Designing a minibinder for an Actinomycetes acetyltransferase

How does a small helical protein hold a surface that is greasy and charged at once? The target is an acetyltransferase from Actinomycetes, perhaps only one domain of it. The site offers a cluster of aromatic rings to cover, but an acid and an arginine sit among them, and each wants an opposite charge. All structures and binding effects described here are plausible, but they are computed predictions, not measurements.

Target sequence: MTQDDTTWRLMREDVLLGTITVEDTDFPWMYGRFTAEPAFAEVKPWFDAVRETMAAEVYDQRFDAAYAPIARTLTLVSPSGPVADFLLHIDGTTAWFR

Starting binder, 88 residues: PPRYYRLMGVGFFLYQTKQLLEELEDKAEEAVYSKDPEEIEKLLEAARNAYEDFEEKVEEYGAESKEVEKAYEEYKKRAKELYDYLNQ

Structure prediction before any mutation:
């Protein structure tokens, strides 16, 4: 019996970009360890750009614009299936999402 | 100290706390056609009141104060109760 009830998959269409092993939850956030696949390099700049808007304390249309490619093209798949909406942050091997 | 301060910074944490309420308000508006509107309004009012208290504590005591931490825990409770009801 696997323990994949803590494993979430980040996908671009049929391509696995990486996995998140959830280690902790604190509503509304889930926190986990991110393991990148090689294909993640193609989208990593999107996550970096979002983090840059957060560091600059820019929480307006610029944050939304930076996040749009992630929301528009990527899928987060829970152990029970794809989720409709997600706000996902990845910084190295750390991920947190709601 | 709460993990969210270390990972996202205080400013983004405050922004997302407000955004969660706004998302719940949007979902609540849609849910009146499939769930009890009186229960929705009761849960939403509780979440709104808790958010307003949280915001007041941030302004008065600062975001990293114990007063804000306590107010945030109450807000999470009310927001989760609403979230759970909307997702039944």
């Amino acid at each position: 019996m696997t323990q994949d009830d803590t494993t979430w998959r980040l996908m671009r269409e049929d391509v696995l970009l990486g996995t998140i092993t959830v280690e902790d939850t604190d509503f509304p956030w889930m926190y986990g360890r991110f393991t990148a696949e090689p294909a993640f390099a193609e989208v990593k700049p999107w996550f970096d750009a979002v983090r840059e808007t957060m560091a600059a304390e820019v929480y307006d249309q610029r944050f939304d614009a930076a996040y749009a490619p992630i929301a528009r093209t990527l899928t987060l798949v829970s152990p029970s299936g794809p989720v409709a909406d997600f706000l996902l942050h990845i910084d190295g091997t750390t991920a947190w999402f709601r | 100290p709460p993990r969210y301060y270390r990972l996202m910074g205080v400013g983004f944490f405050l922004y997302q706390t407000k955004q969660l309420l706004e998302e719940l308000e949007d979902k609540a508006e849609e849910a009146v056609y499939s769930k009890d509107p009186e229960e929705i309004e009761k849960l939403l009012e509780a979440a709104r009141n808790a958010y307003e208290d949280f915001e007041e504590k941030v302004e008065e005591y600062g975001a990293e104060s114990k007063e804000v931490e306590k107010a945030y825990e109450e807000y999470k409770k009310r927001a989760k109760e609403l979230y759970d009801y909307l997702n039944q």

On the target, Phe27, Trp29, Tyr31 and Trp96 supply most of the rings, while Asp26 and Arg98 supply the charges. In the starting model, the binder's helix 1 lies over Trp29, Tyr31 and Trp96. Its helix 2 reaches Met54, Tyr59, Phe63 and Arg98, and its helix 4 meets Asp26 and Phe27. Each variant below is compared with the best design so far.

1. In helix 1, binder Met8 packs against target Trp29; in helix 4, binder Lys80 lies against Phe27. Does Met8Phe/Lys80Val reduce the binder's affinity for the target?
Prediction: Yes, it reduces it. In the model, Phe8 leaves Trp29 for Trp96, while Val80 still touches Phe27. Leu20 loses its own contact with Phe27. Losing the flexible methionine from Trp29 may matter, but the two mutations can't be separated.

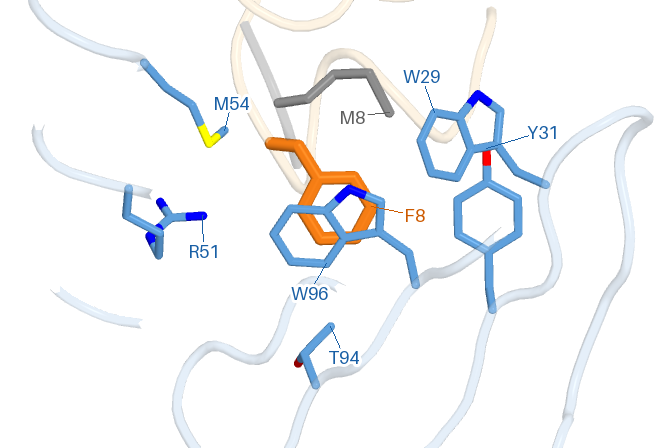
Close-up of Met8Phe, with the old side chain gray, the new one orange and target residues, including Trp29 and Trp96, blue. Here and below, any dashes link polar atoms that lie close in one sampled model; the text counts only contacts that most of the models share.

2. Binder Tyr4 (helix 1) only grazes target Asp26 and Tyr31, and Tyr72 (helix 4) only grazes Phe27 and Pro28. I'm tempted to drop Tyr4Leu/Tyr72Arg from the panel. Would that mean missing a better binder?
Prediction: Yes, keep it; it is expected to bind better. Leu4 now packs on Asp26, Trp29 and Tyr31, and Arg72 forms a salt bridge with Asp26. A positive charge beside an acid is a likely gain, though the pair shares the credit. Both mutations carry forward in the new best design.

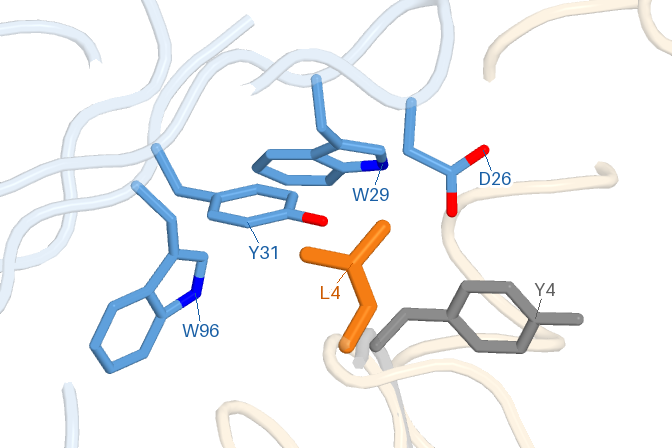
Close-up of Tyr4Leu, with target residues Asp26, Trp29, Tyr31 and Trp96.

3. Binder Leu4 now covers Asp26, Trp29 and Tyr31, while Pro2, in the loop before helix 1, sits loosely near Asp26. After the Pro2Val/Leu4Phe mutations, does binding to the target go down?
Prediction: Yes, it is expected to go down. Yet Phe4 keeps all three contacts and adds Trp96, and Val2 touches Tyr31. Arg3 loses Tyr31, but the contacts alone don't explain the decline.

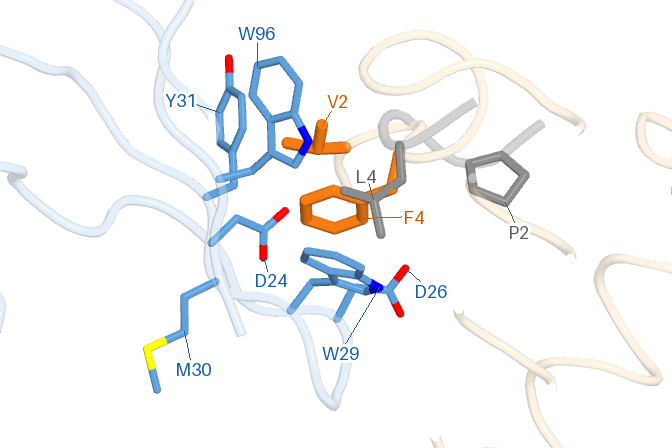
Close-up of Leu4Phe and Pro2Val, with target residues including Asp26, Trp29, Tyr31 and Trp96.

4. Leu4 keeps its three contacts in the best design so far, and its helix 1 neighbour Leu7 packs on target Trp96. Does the Leu4Glu/Leu7Ile variant bind the target more tightly than the best design so far does?
Prediction: No, less tightly. Glu4 gives up the packing and puts a negative charge close to target Asp26, so repulsion is a likely cause. Ile7 keeps Trp96 and gains Tyr31, and Arg3 finds a salt bridge with Asp24, but the modelled binding still falls.

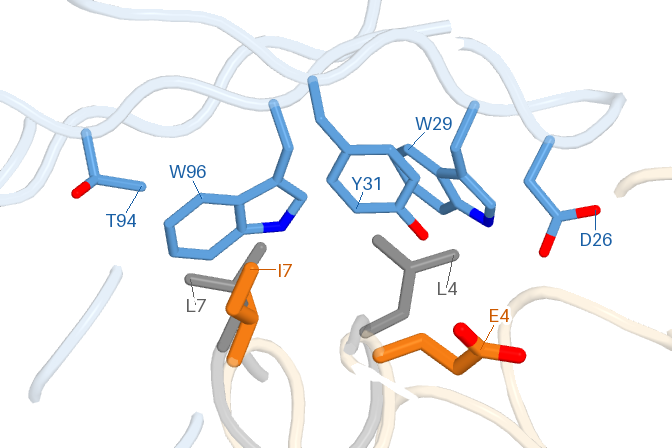
Close-up of Leu4Glu and Leu7Ile, with target residues including Asp26, Tyr31 and Trp96.

5. In helix 2, binder Phe12 packs among Met54, Tyr59, Phe63 and His89, and its backbone hydrogen-bonds to Tyr59. Leu20, further along, rests on Pro28. Does Phe12Leu/Leu20Met reduce affinity?
Prediction: Yes, it reduces it. Leu12 keeps only Met54 and Phe63, while Met20 holds Pro28 and adds Arg98. The smaller, non-aromatic Leu12 probably fills the pocket less well, though Met20 may contribute to the loss.

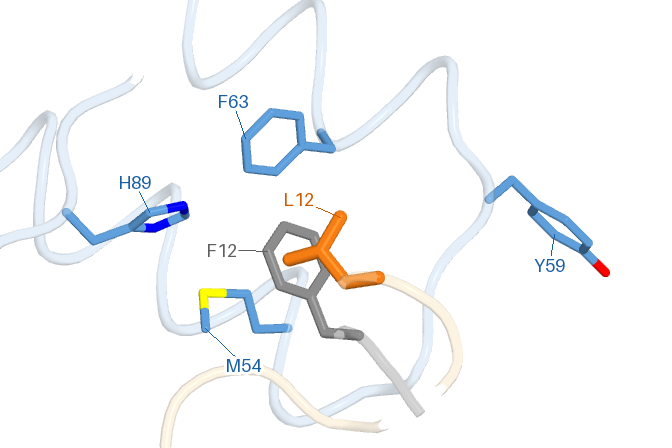
Close-up of Phe12Leu, with target residues Met54, Tyr59, Phe63 and His89.

6. Leu4 covers Asp26, Trp29 and Tyr31, and Lys76, in helix 4, makes a salt bridge with Asp26. Would dropping the Leu4Ala/Lys76Tyr variant from the panel mean missing a better binder?
Prediction: No, drop it; binding is expected to decline. Ala4 packs only on Trp29, although its backbone hydrogen-bonds to Tyr31. Tyr76 moves to Pro28, and Arg72 loses its salt bridge too. Asp26 is left without a charged partner, which is a plausible reason.

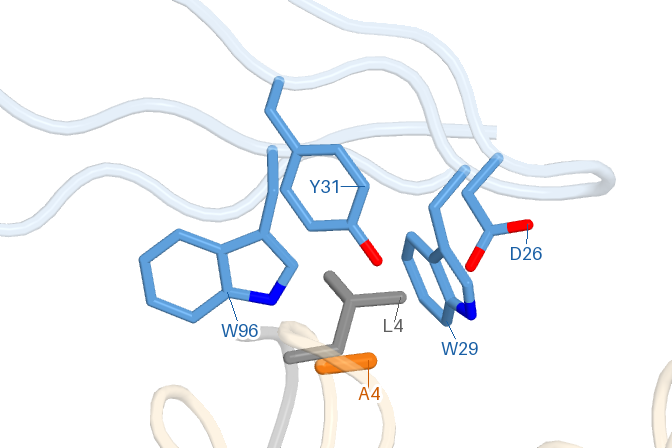
Close-up of Leu4Ala, with target residues Asp26, Trp29, Tyr31 and Trp96.

7. Leu7 packs on target Trp96, and Arg72 pairs with Asp26. After the Leu7Asn/Arg72Gln mutations, is binding to the target going down?
Prediction: Yes, it goes down in the model. Asn7 barely reaches Met54, and Gln72 finds no lasting contact. A polar side chain suits the ring of Trp96 poorly, and neutral glutamine can't form a salt bridge; either change could be responsible.

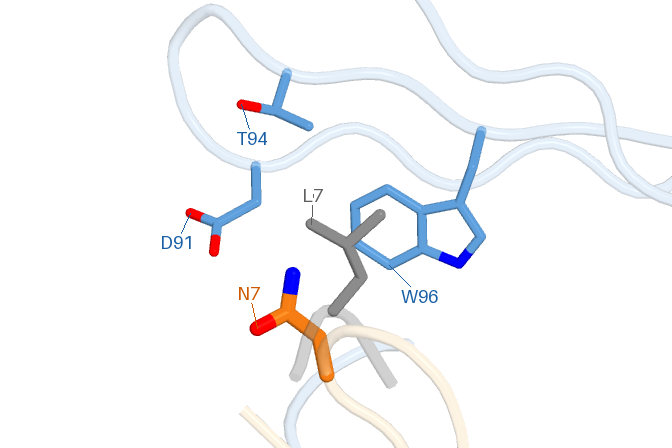
Close-up of Leu7Asn, with target residues Asp91, Thr94 and Trp96.

8. Binder Gln16 (helix 2) packs on Trp29 and Leu87 and hydrogen-bonds to Arg98, while Leu20 rests on Pro28. Does the Gln16Tyr/Leu20Lys variant bind more tightly than the best design so far?
Prediction: No, far less tightly. The model can't place either new side chain with confidence, so no new contacts can be read from it. A charged lysine where a greasy leucine met Pro28 is one possible cause, but the structure doesn't settle it.

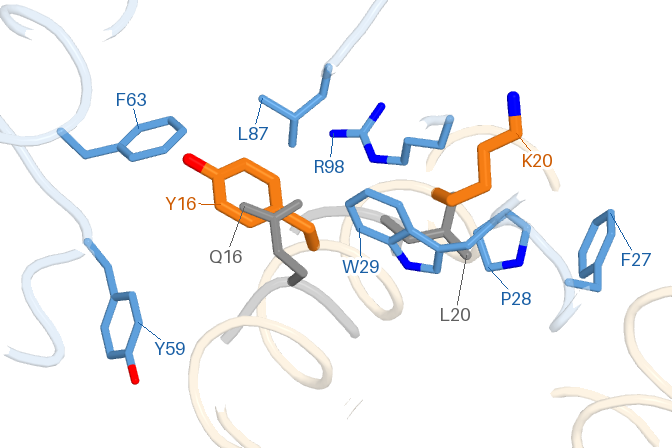
Close-up of Gln16Tyr and Leu20Lys, with target residues including Pro28, Trp29, Leu87 and Arg98.

9. Binder Tyr15 (helix 2) packs on Tyr59, and its side chain hydrogen-bonds to that residue's backbone. Leu20 still rests on Pro28. Does Tyr15Val/Leu20Phe reduce the binder's affinity?
Prediction: No, it raises it. Val15 keeps the packing on Tyr59 but gives up the hydrogen bond, while Phe20 spreads over Phe27, Pro28 and Arg98. The larger aromatic surface is a likely source of the gain, though the mutations aren't tested apart. Val15 and Phe20 join the best design so far.

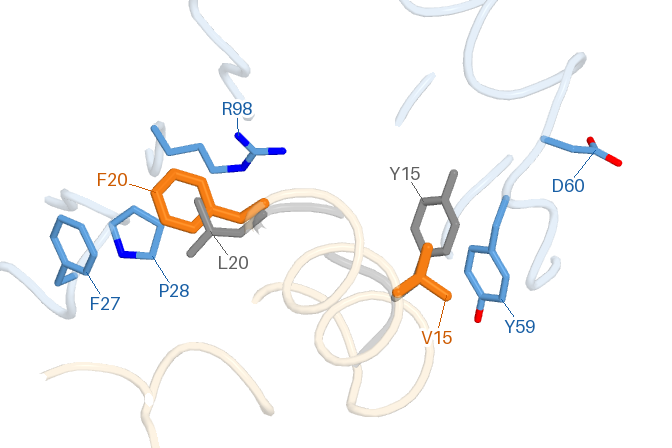
Close-up of Leu20Phe and Tyr15Val, with target residues including Phe27, Pro28, Tyr59 and Arg98.

10. Binder Glu23, in helix 2, makes a salt bridge with target Arg98, and Ala79, in helix 4, just grazes Phe27. I could leave Glu23Tyr/Ala79Ile out of the panel. Would I miss a better binder?
Prediction: No, leave it out; the modelled binding declines. Tyr23 turns to Asp85, and Ile79 packs on Phe27. Gln16 also loses its hydrogen bond to Arg98. The arginine has lost its acidic partner, which probably outweighs the extra greasy contact.

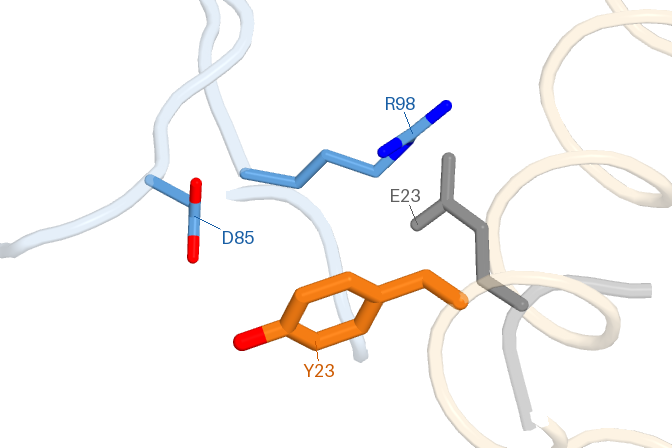
Close-up of Glu23Tyr, with target residues Asp85 and Arg98.

11. Leu4 packs on Asp26, Trp29 and Tyr31, and Lys76 pairs with Asp26. After the Leu4Phe/Lys76Phe mutations, does binding drop?
Prediction: Yes, it is expected to drop sharply. Phe4 touches the same three residues, whereas Phe76 swaps the salt bridge for packing on Phe27 and Pro28. Gln16 loses its hydrogen bond to Arg98 as well. Removing lysine's charge beside Asp26 is a reasonable suspect, not a proven one.

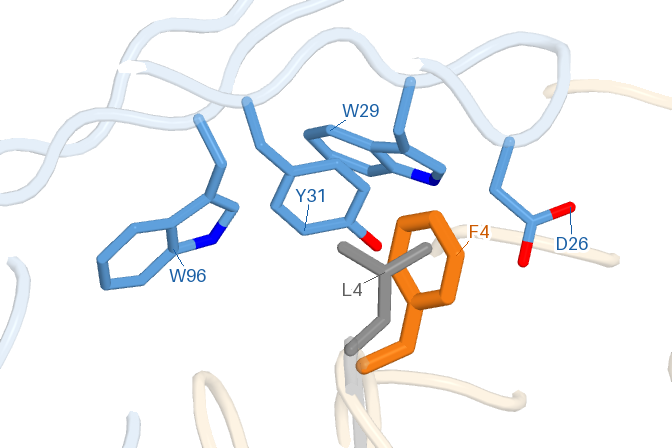
Close-up of Leu4Phe, with target residues Asp26, Trp29, Tyr31 and Trp96.

12. Phe12 packs on Met54, Tyr59, Phe63 and His89, and Phe20 covers Phe27, Pro28 and Arg98. Does the Phe12Leu/Phe20Leu variant bind the target more tightly than the best design so far?
Prediction: No, much less tightly. Leu12 retains Met54 and Tyr59, and Leu20 retains only Pro28. Two rings are gone from helix 2, and the lost aromatic surface fits the large predicted penalty.

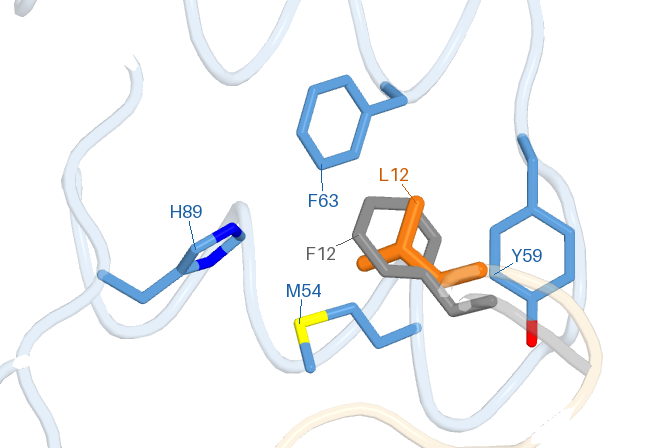
Close-up of Phe12Leu, with target residues Met54, Tyr59, Phe63 and His89.

13. Phe12 has the same four neighbours, and Gln16 packs on Trp29 and hydrogen-bonds to Arg98. Does Phe12Val/Gln16Pro reduce affinity?
Prediction: Yes, it reduces it. The modelled binder shifts on the target. Val12 only brushes Met54 and Glu57, and Pro16 hardly meets Trp29. Valine is much smaller than phenylalanine, and proline's side chain can't replace glutamine's hydrogen bond, so both may contribute.

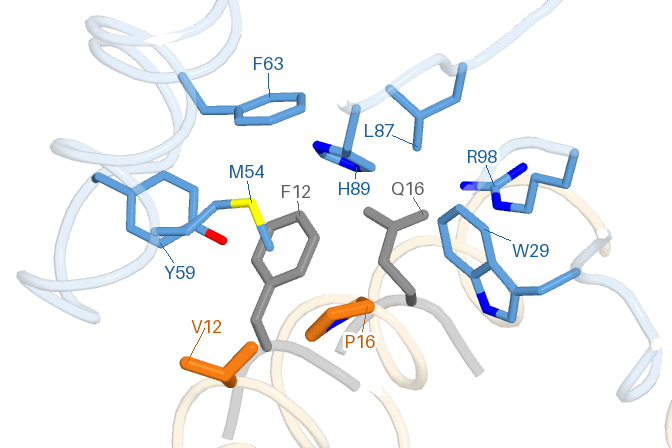
Close-up of Phe12Val and Gln16Pro, with target residues including Trp29, Met54, Phe63 and Arg98.

14. Met8 packs on target Trp29, and Gln16 touches Trp29 while hydrogen-bonding to Arg98. Is Met8His/Gln16Tyr a better binder that I would regret dropping?
Prediction: No, drop it; weaker binding is expected. His8 moves to Trp96. Tyr16 packs on Trp29, Met54, His89 and Trp96, but the hydrogen bond to Arg98 disappears and Phe12 loses Phe63. More ring contact at position 16 apparently doesn't repay the lost polar one.

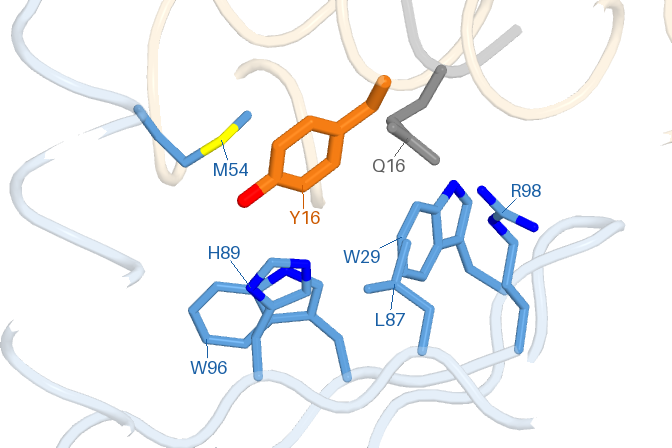
Close-up of Gln16Tyr, with target residues including Trp29, Met54, His89, Trp96 and Arg98.

15. Leu4 still covers Asp26, Trp29 and Tyr31, and Glu23 pairs with Arg98. After the Leu4Gln/Glu23Arg mutations, does binding to the target go down?
Prediction: Yes, it goes down in the model. Gln4 packs on Trp29 and Tyr31 and hydrogen-bonds to Tyr31. Arg23 pairs with Asp85 instead, and Arg3 with Asp24. Those new salt bridges don't rescue it, perhaps because Arg98 has lost its opposite charge.

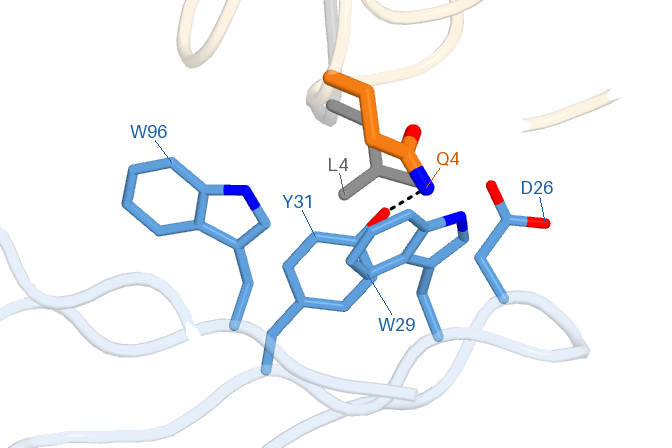
Close-up of Leu4Gln, with target residues Asp26, Trp29, Tyr31 and Trp96.

16. In helix 4, Arg72 holds Asp26 by a salt bridge and Lys80 lies against Phe27. Does the Arg72Trp/Lys80Ala variant bind more tightly than the best design so far?
Prediction: No, far less tightly. Trp72 still packs on Asp26 and hydrogen-bonds to it, and Ala80 still touches Phe27. Contact survives, but two positive charges are gone, a likely handicap next to an acid.

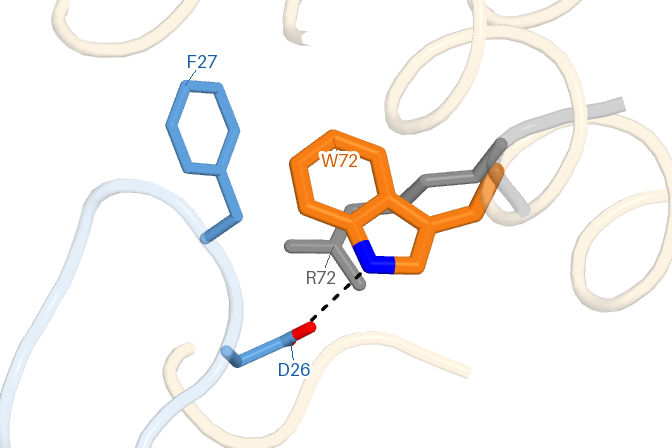
Close-up of Arg72Trp, with target residues Asp26 and Phe27.

17. Leu4 packs on Asp26, Trp29 and Tyr31, and Gly11, at helix 2, only grazes Tyr59. Does Leu4Ile/Gly11Pro reduce the binder's affinity?
Prediction: No, it raises it. Ile4 gives up Asp26 but packs on Trp29, Tyr31 and Trp96, and its backbone hydrogen-bonds to Tyr31. Leu7 gains Tyr31 and Met8 gains Trp96. Pro11 hardly touches the target, so any help from it might come through a stiffer backbone. Both mutations are carried forward.

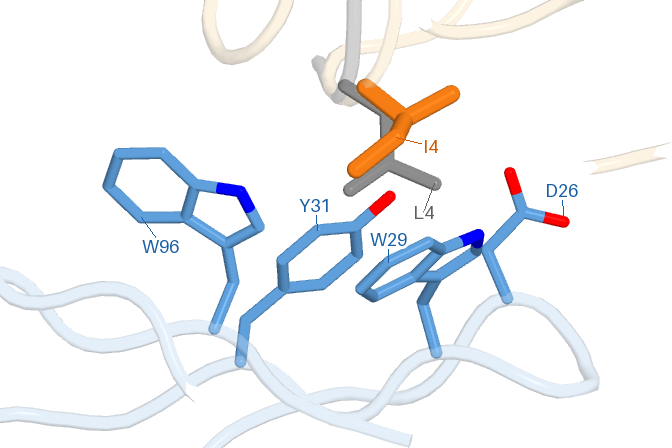
Close-up of Leu4Ile, with target residues Asp26, Trp29, Tyr31 and Trp96.

This last variant is the overall best, predicted to bind far better than the starting design. It carries Ile4, Pro11, Val15, Phe20 and Arg72.

Final binder: PPRIYRLMGVPFFLVQTKQFLEELEDKAEEAVYSKDPEEIEKLLEAARNAYEDFEEKVEEYGAESKEVEKAREEYKKRAKELYDYLNQ

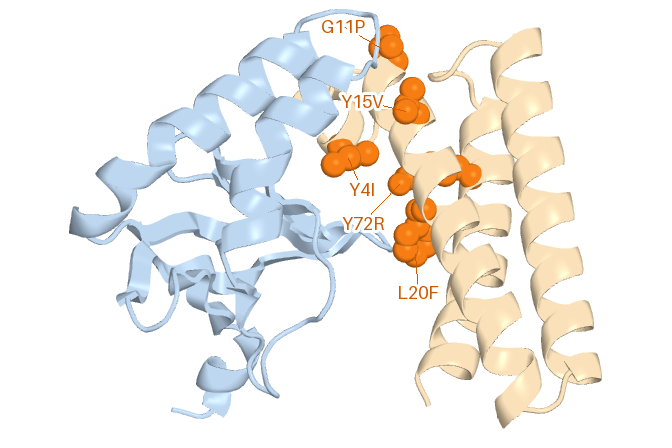
The whole final complex, target pale blue and binder pale orange, with side chains that differ from the start as orange spheres.

What does this target want from a binder? For the rings of Trp29, Tyr31 and Trp96, the predictions favor a medium-sized greasy side chain at position 4: leucine and isoleucine appear in the improved designs, while phenylalanine, alanine, glutamine and glutamate appear only in weaker ones. Leu7 and Met8 are best kept, since every replacement tried comes with a decline.

In helix 2, the predictions favor phenylalanine at 12 and at 20. Leucine or valine at 12 goes with weaker binding, as do methionine and lysine at 20. Valine serves at 15. Gln16 and Glu23 together look after Arg98, and no substitute for either improves the design.

In helix 4, Asp26 calls for positive charge: Arg72 and Lys76 supply it, and neutral replacements go with losses. Lys80 is also worth keeping, though its contacts don't show why.

What should be avoided is negative charge near Asp26, loss of the acid facing Arg98, and trading these charges for more greasy contact. Because every variant changes two positions, these remain predicted preferences, not proven single effects.